User: The target is adenylate kinase from a Pseudomonadota bacterium.

Target sequence: MNKNIHIILLGPPGCGKGTQAQKLIREFGFVQLSTGDMLRAAISKGTEIGMQAKSIIDKGELVSDEIVIGIVRDRIFSTECECGYMLDGFPRTLVQAEKLDQILSDRNQKIDVVLRLCFS

Starting nanobody, numbered sequentially: QVQLQESGGGLVEAGGSLRLSCLGSGLISKIYQMGWFRQAPGKEREFVASIDWNGDETNYADSVKGRFTISRDNAKNTVYLQMSSLKPEDTAVYYCAGLTDTGRMVWGQGTQVTVSS

Predicted starting complex, target first:
């Protein structure tokens, strides 16, 4: 059975989240998707949305929800994520969550498991 | 298991004010962020305002900055949207929303706000 499992991993930075994620990746073969890594990859590839993000970051500003959502959309529907993925640190806002629900629903997909790390 | 219920909508003249309330019940401690969206007839639902769990961070849509204020009262499990300088284009159904610790949205049933000239 092809297991396309969509996981959200929430918790503060440094809470042991990386260790838990590596155990899950090793066990199930998920692609771990952090917003920072996806953003850097889009900039390196020179995608339209990556170049928009680069301009904002070069000014020392925060990237908008729309740009983050676009980067996430492009990545989760890529061939690299066909076996499943783990979103790390996304969604973090109502706008991000509402848009994620929309883009997944448009494709008849959903988030299957949410892991919350409550470690302080 | 979180439930949200809006109140305070109604009819108001342009330039007037309204205060919307959103009462949360159930496992409210599982909410990371709360806020408001609105939907006018024939339009897509749009973000209005949000407030973080501790009430220190707020965000507003450009169309409402300076006119609307979001706040929360943790003792009452309630989030407020104070709307001032209302315009006819603010007419919409206003929905309270919450982002749970599972990353899923919880929605209220909506309250109608109508701004007449």
């Amino acid at each position: 059975m092809n297991k396309n499992i969509h996981i959200i991993l929430l918790g503060p930075p440094g809470c042991g989240k990386g260790t838990q994620a590596q155990k899950l990746i090793r066990e199930f073969g998920f692609v771990q998707l952090s917003t920072g890594d996806m953003l850097r990859a889009a900039i390196s590839k020179g995608t339209e949305i990556g170049m928009q993000a680069k301009s904002i970051i070069d000014k020392g500003e925060l990237v908008s929800d729309e740009i983050v959502i676009g980067i996430v959309r492009d990545r989760i529907f890529s061939t690299e994520c066909e076996c499943g993925y783990m979103l790390d640190g996304f969604p973090r806002t109502l706008v991000q969550a509402e848009k994620l629900d929309q883009i997944l629903s448009d494709r008849n997909q959903k988030i299957d498991v949410v892991l919350r790390l409550c470690f302080s | 298991q979180v439930q949200l219920q809006e109140s305070g909508g109604g009819l108001v003249e342009a330039g007037g004010s309204l205060r919307l309330s959103c009462l949360g019940s159930g496992l409210i401690s599982k909410i990371y962020q709360m806020g408001w969206f609105r939907q006018a007839p024939g339009k897509e639902r749009e973000f209005v305002a949000s407030i973080d769990w501790n009430g220190d961070e707020t965000n507003y849509a450009d169309s409402v900055k300076g006119r609307f204020t979001i706040s929360r009262d943790n003792a009452k499990n309630t989030v407020y949207l104070q709307m001032s300088s209302l315009k006819p284009e603010d007419t919409a159904v206003y929905y309270c929303a919450g982002l749970t610790d599972t990353g899923r949205m919880v929605w209220g049933q909506g309250t109608q706000v109508t701004v007449s000239s």

Reply: All structures and binding outcomes here come from computation, not measurement.

User: What does Q33E/M105A do? The binder's Gln33 rests against target Leu94 and hydrogen-bonds to its backbone, while Met105 contacts target Leu94, Ala97 and Glu98.

Reply: Predicted binding is stronger, making this the working design. Glu33 keeps both interactions, and Ala105 only grazes the target. Binder Arg104 gains packing on target Ile8 and Ile111, while Leu99 and the binder's Asp101 lose some. Removing methionine's bulk may let CDR3 resettle, though neither swap is tested alone.

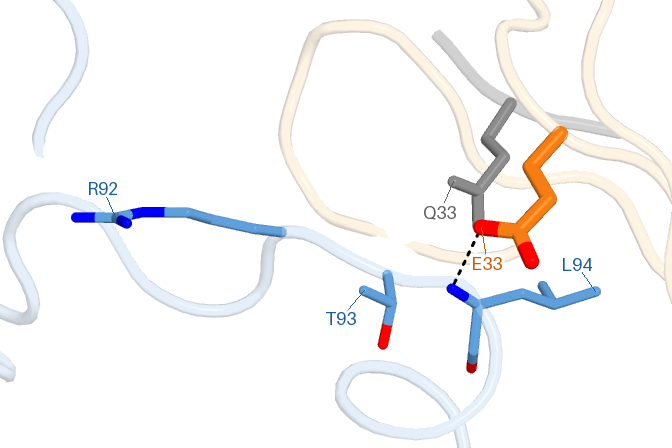
Q33E beside target Arg92, Thr93 and Leu94, with the old side chain gray, the new orange and the target blue. These views use one predicted model apiece and draw its polar contacts as dashes; the description keeps to bonds found in a majority of the models.

User: And G35V/A97I? Binder Gly35 in CDR1 brushes target Leu94, and binder Ala97 in CDR3 sits against it.

Reply: The modelled interface deteriorates sharply, with no reliable pose. There is probably too little room around Leu94 for these branched side chains.

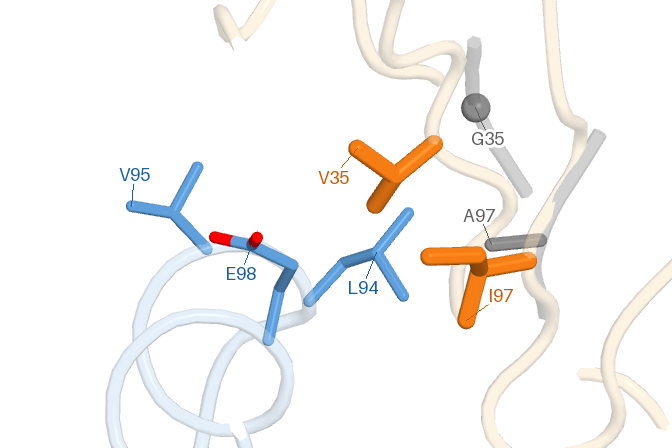
G35V/A97I overlaid on the earlier pose, near target Leu94, Val95 and Glu98.

User: What about D101R/T102D/G103A in CDR3? Binder Asp101 now skims target Leu10 and Arg116, Thr102 contacts target Val114, and Gly103 grazes target Ile8, Pro91 and Ala97.

Reply: This is expected to be a stronger binder and becomes the working design. Asp102 keeps the Val114 contact and forms a salt bridge with Arg116. Arg101 makes a backbone hydrogen bond to Arg116, despite their like charges. Ala103 settles against Pro91, while Arg104 leaves Ile8. The charge pair and added methyl plausibly both help.

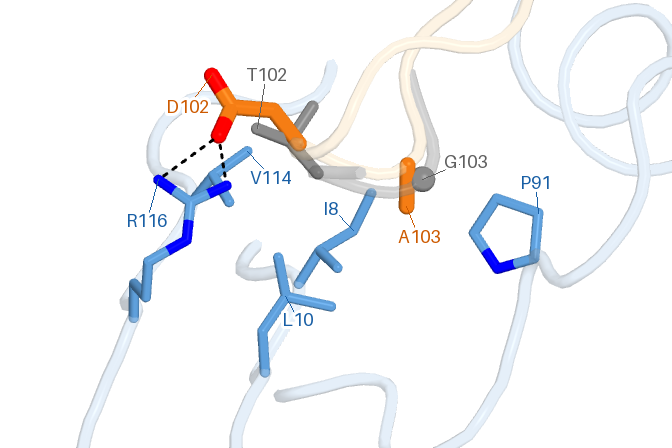
T102D/G103A among target Ile8, Leu10, Pro91, Val114 and Arg116.

User: Suppose R101W/D102S replaces those two binder partners of target Arg116?

Reply: Predicted affinity is far lower, and no dependable pose emerges. Serine cannot form the salt bridge, and tryptophan may be hard to accommodate.

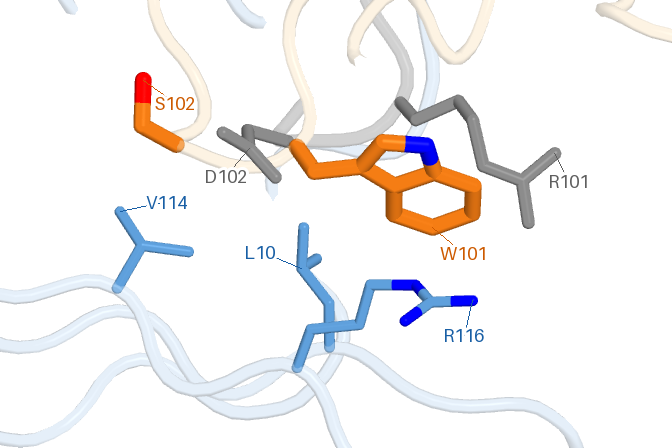
R101W/D102S near target Leu10, Val114 and Arg116.

User: How does G35P/D102R fare? Binder Gly35 lies by target Leu94, and Asp102 pairs with target Arg116.

Reply: It is expected to be a much weaker binder, with its placement uncertain. Arg102 would likely repel Arg116, and proline could distort the nanobody's strand.

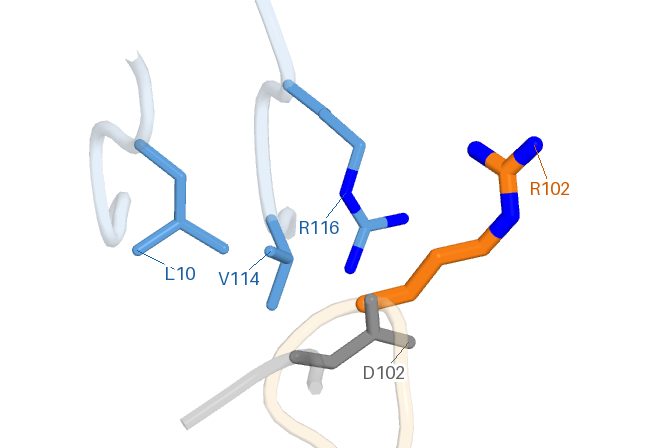
D102R overlaid on the earlier pose, near target Leu10, Val114 and Arg116.

User: Next is R101S/A103R. Binder Arg101 has its backbone bond to target Arg116, and Ala103 rests on target Pro91.

Reply: Predicted binding is much weaker, without a credible pose. A long, charged arginine probably fits poorly in alanine's small, nonpolar spot.

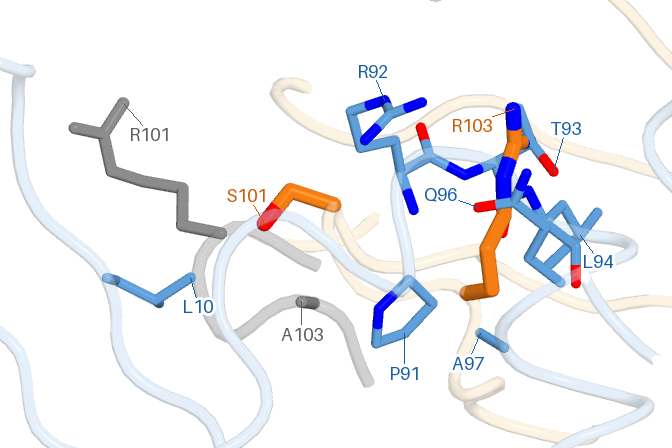
R101S/A103R overlaid on the earlier pose, near target Leu10, Pro91, Arg92 and Leu94.

User: What of G98S/D102Q/A103S? Binder Gly98 brushes target Leu94, Asp102 contacts target Val114 and Arg116, and Ala103 meets target Pro91.

Reply: These swaps are expected to reduce affinity greatly, and the pose is unresolved. Glutamine lacks the charge for Arg116, and Ser103 brings a hydroxyl to a nonpolar surface, so either could be responsible.

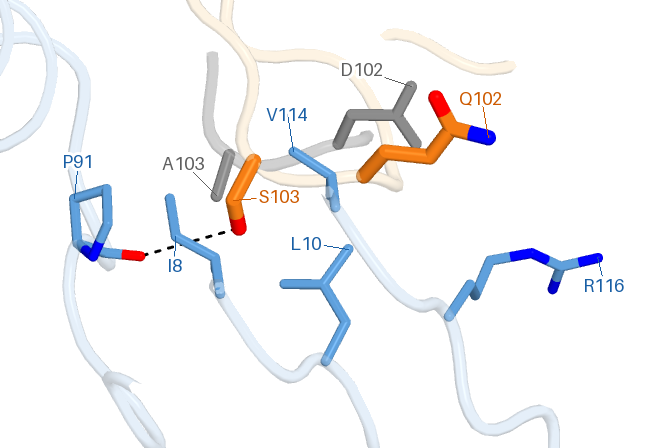
D102Q/A103S near target Ile8, Pro91, Val114 and Arg116.

User: And Y32T/W53L, in CDR1 and CDR2? Binder Tyr32 initially touched target Leu10 and Arg116, but now neither it nor Trp53 has a steady contact.

Reply: The modelled interface improves, so this becomes the working design. Neither new residue touches the target consistently, and the contacts do not explain the gain.

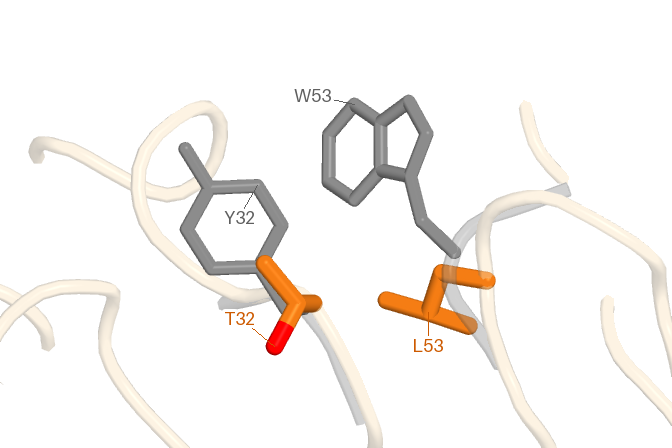
Y32T/W53L, with no target residue close enough to draw.

User: What happens with A103W/A105Q? Binder Ala103 now nestles against target Ile8 and Pro91, and Ala105 skims target Leu94, Ala97 and Asp101.

Reply: Predicted affinity drops steeply, and no trustworthy pose remains. Both side chains grow, and tryptophan especially may overfill its space.

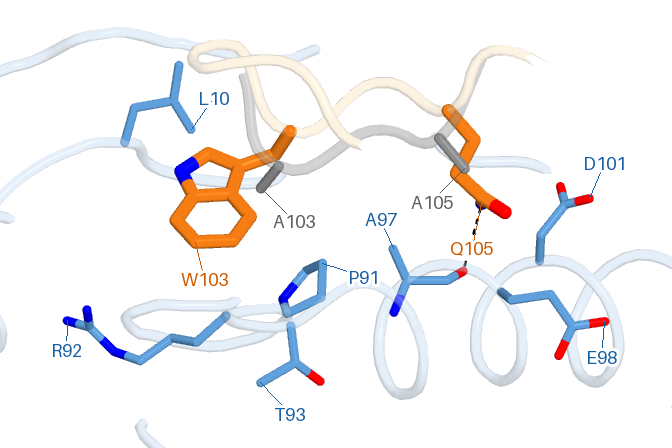
A103W/A105Q near target Leu10, Pro91, Ala97, Glu98 and Asp101.

User: How about A103L/R104L? Binder Ala103 contacts target Ile8 and Pro91. Arg104 lies against target Ile111 and Val114 and forms a salt bridge with the target's Asp101.

Reply: Predicted binding is weaker. Leu103 trades Ile8 for Leu10 while keeping Pro91. Leu104 preserves the packing but loses the salt bridge, a likely cost, and binder Arg101 sits near the like-charged Arg116.

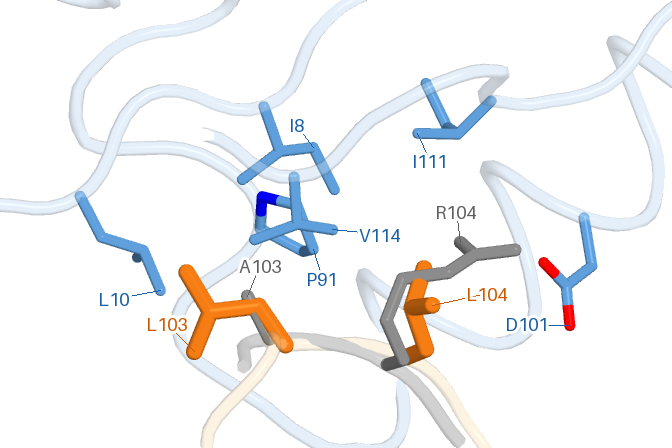
A103L/R104L among target Ile8, Leu10, Pro91, Asp101, Ile111 and Val114.

User: Then G35N/L99Y? Binder Gly35 grazes target Leu94, and Leu99 lies against target Thr93 and Leu94.

Reply: The modelled interface deteriorates badly, leaving no convincing pose. Added bulk may again crowd Leu94. Every design replacing Gly35 has lost its pose, though always alongside another swap.

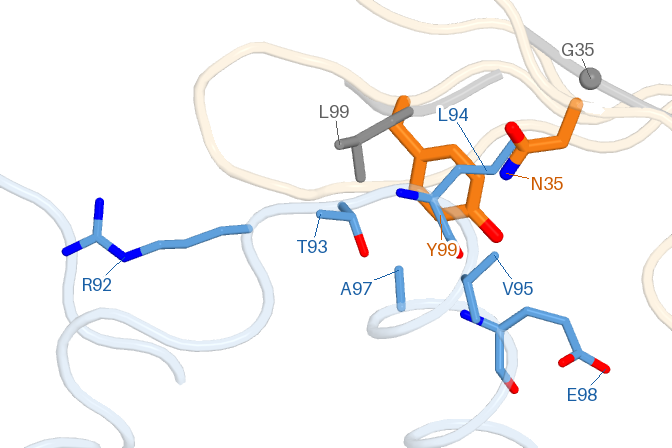
G35N/L99Y overlaid on the earlier pose, near target Arg92, Thr93, Leu94 and Val95.

User: What does G55S/E57S do? Binder Gly55 and Glu57, in CDR2, make no lasting target contact.

Reply: Predicted affinity is essentially unchanged, and the working design stays. The serines also make no steady contact, which probably explains the indifference.

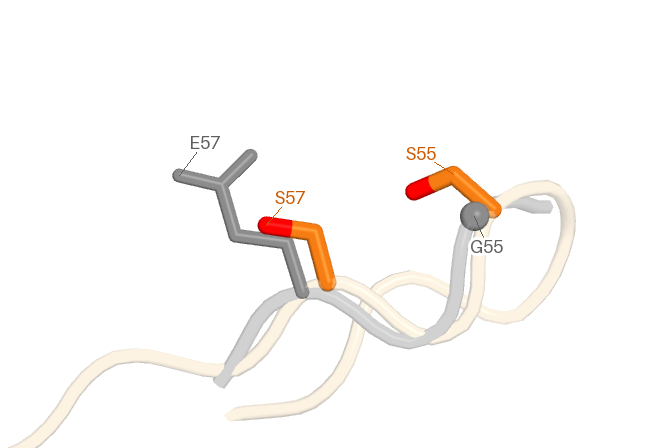
G55S/E57S, with no target residue within drawing range.

User: And M34V/D52I/A103L? Binder Met34 brushes target Leu94, Asp52 has no stable contact, and Ala103 meets target Ile8 and Pro91.

Reply: This is expected to be a weaker binder. Val34 and Ile52 leave their contacts as they were. Leu103 again shifts from Ile8 to Leu10, and binder Arg101 loses its backbone bond to Arg116. Leucine may be displacing the loop, though its effect is not isolated.

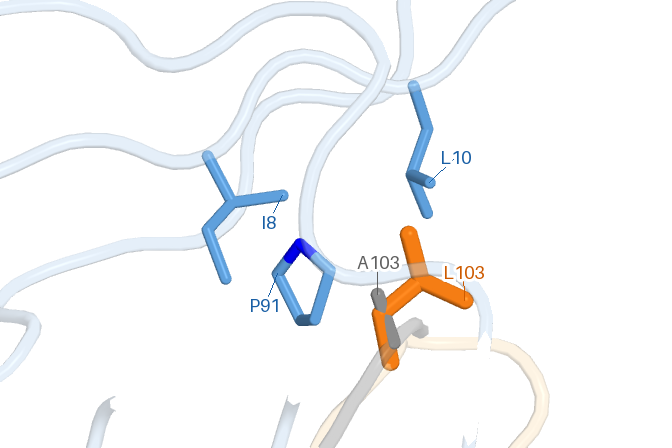
A103L beside target Ile8, Leu10 and Pro91.

User: What about L99I/R104E? Binder Leu99 contacts target Thr93 and Leu94, and Arg104 pairs with the target's Asp101 beside Ile111 and Val114.

Reply: Predicted binding is far weaker, with no secure pose. Glutamate would probably repel the target's Asp101, and isoleucine's different branching may also fit poorly.

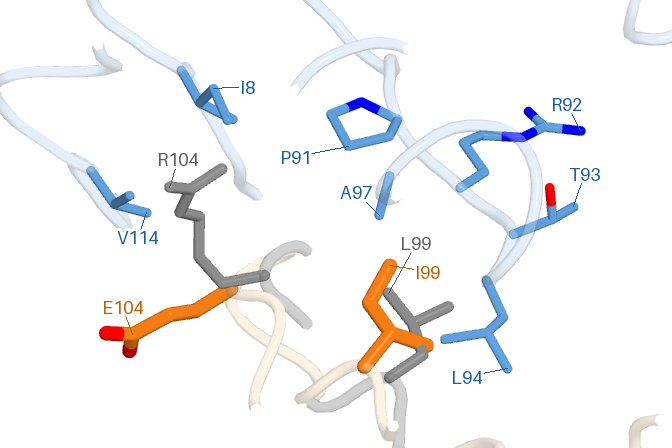
L99I/R104E near target Ile8, Thr93, Leu94 and Val114.

User: How does E33D/G98S fare? Binder Glu33 rests on target Leu94 and hydrogen-bonds to its backbone, while Gly98 only skims it.

Reply: The pair is expected to reduce affinity. Ser98 still grazes Leu94, but Asp33 has no steady contact. One carbon shorter, aspartate probably cannot reach the backbone as glutamate and glutamine do.

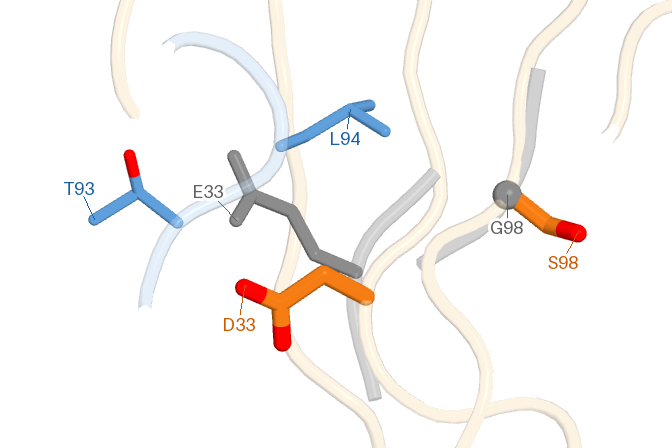
E33D/G98S beside target Thr93 and Leu94.

User: And D102G/A103P/R104F? Binder Asp102 contacts target Val114 and Arg116, Ala103 meets target Ile8 and Pro91, and Arg104 touches target Asp101, Ile111 and Val114.

Reply: Predicted affinity is much lower. Gly102 hardly reaches Val114, Pro103 contacts Leu10 and Pro91, and Phe104 keeps only Val114. Both of the loop's salt bridges disappear, likely accounting for much of the decline.

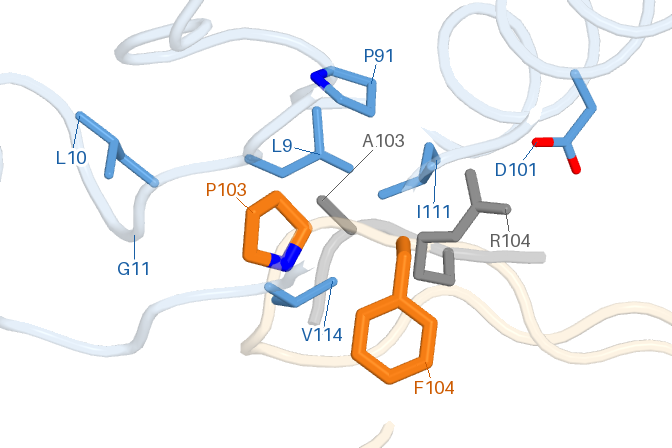
D102G/A103P/R104F near target Leu10, Pro91, Asp101, Ile111 and Val114.

User: Which design is best overall?

Reply: The working design carrying Y32T/Q33E/W53L/D101R/T102D/G103A/M105A. It is expected to be a much stronger binder than the start, with moderate confidence in its modelled interface.

Final sequence: QVQLQESGGGLVEAGGSLRLSCLGSGLISKITEMGWFRQAPGKEREFVASIDLNGDETNYADSVKGRFTISRDNAKNTVYLQMSSLKPEDTAVYYCAGLTRDARAVWGQGTQVTVSS

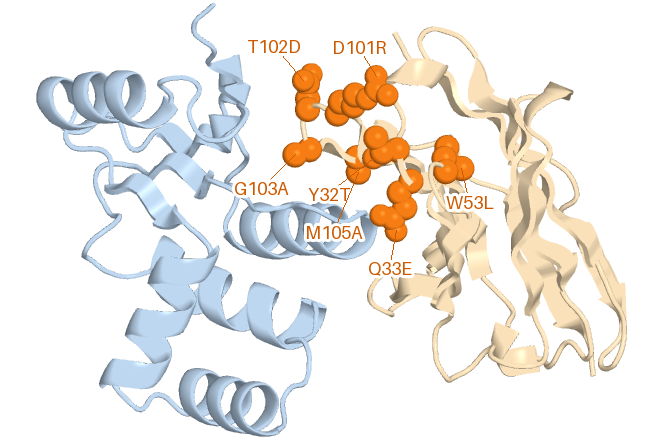
The final complex, with the target pale blue, the binder pale orange and changed side chains as orange spheres.

User: What does this target want from a binder?

Reply: The predictions favor a close fit around target Leu94, supplied by binder Phe37, Ala97 and Leu99, plus a side chain at 33 long enough to hydrogen-bond to its backbone. In the framework, Phe47 covers target Val95, while Phe37, Trp107 and a salt bridge from Arg45 engage target Glu98.

In CDR3, they favor an acid at 102 for target Arg116, alanine at 103 against target Ile8 and Pro91, and arginine at 104 to pair with the target's Asp101 while lying along Ile111 and Val114. Binder Arg101 adds a backbone bond to Arg116.

Although the swaps all come in combinations, the predictions argue against removing or reversing the charges at binder positions 102 and 104, shortening 33, or adding bulk at 35, 97, 99 and 103.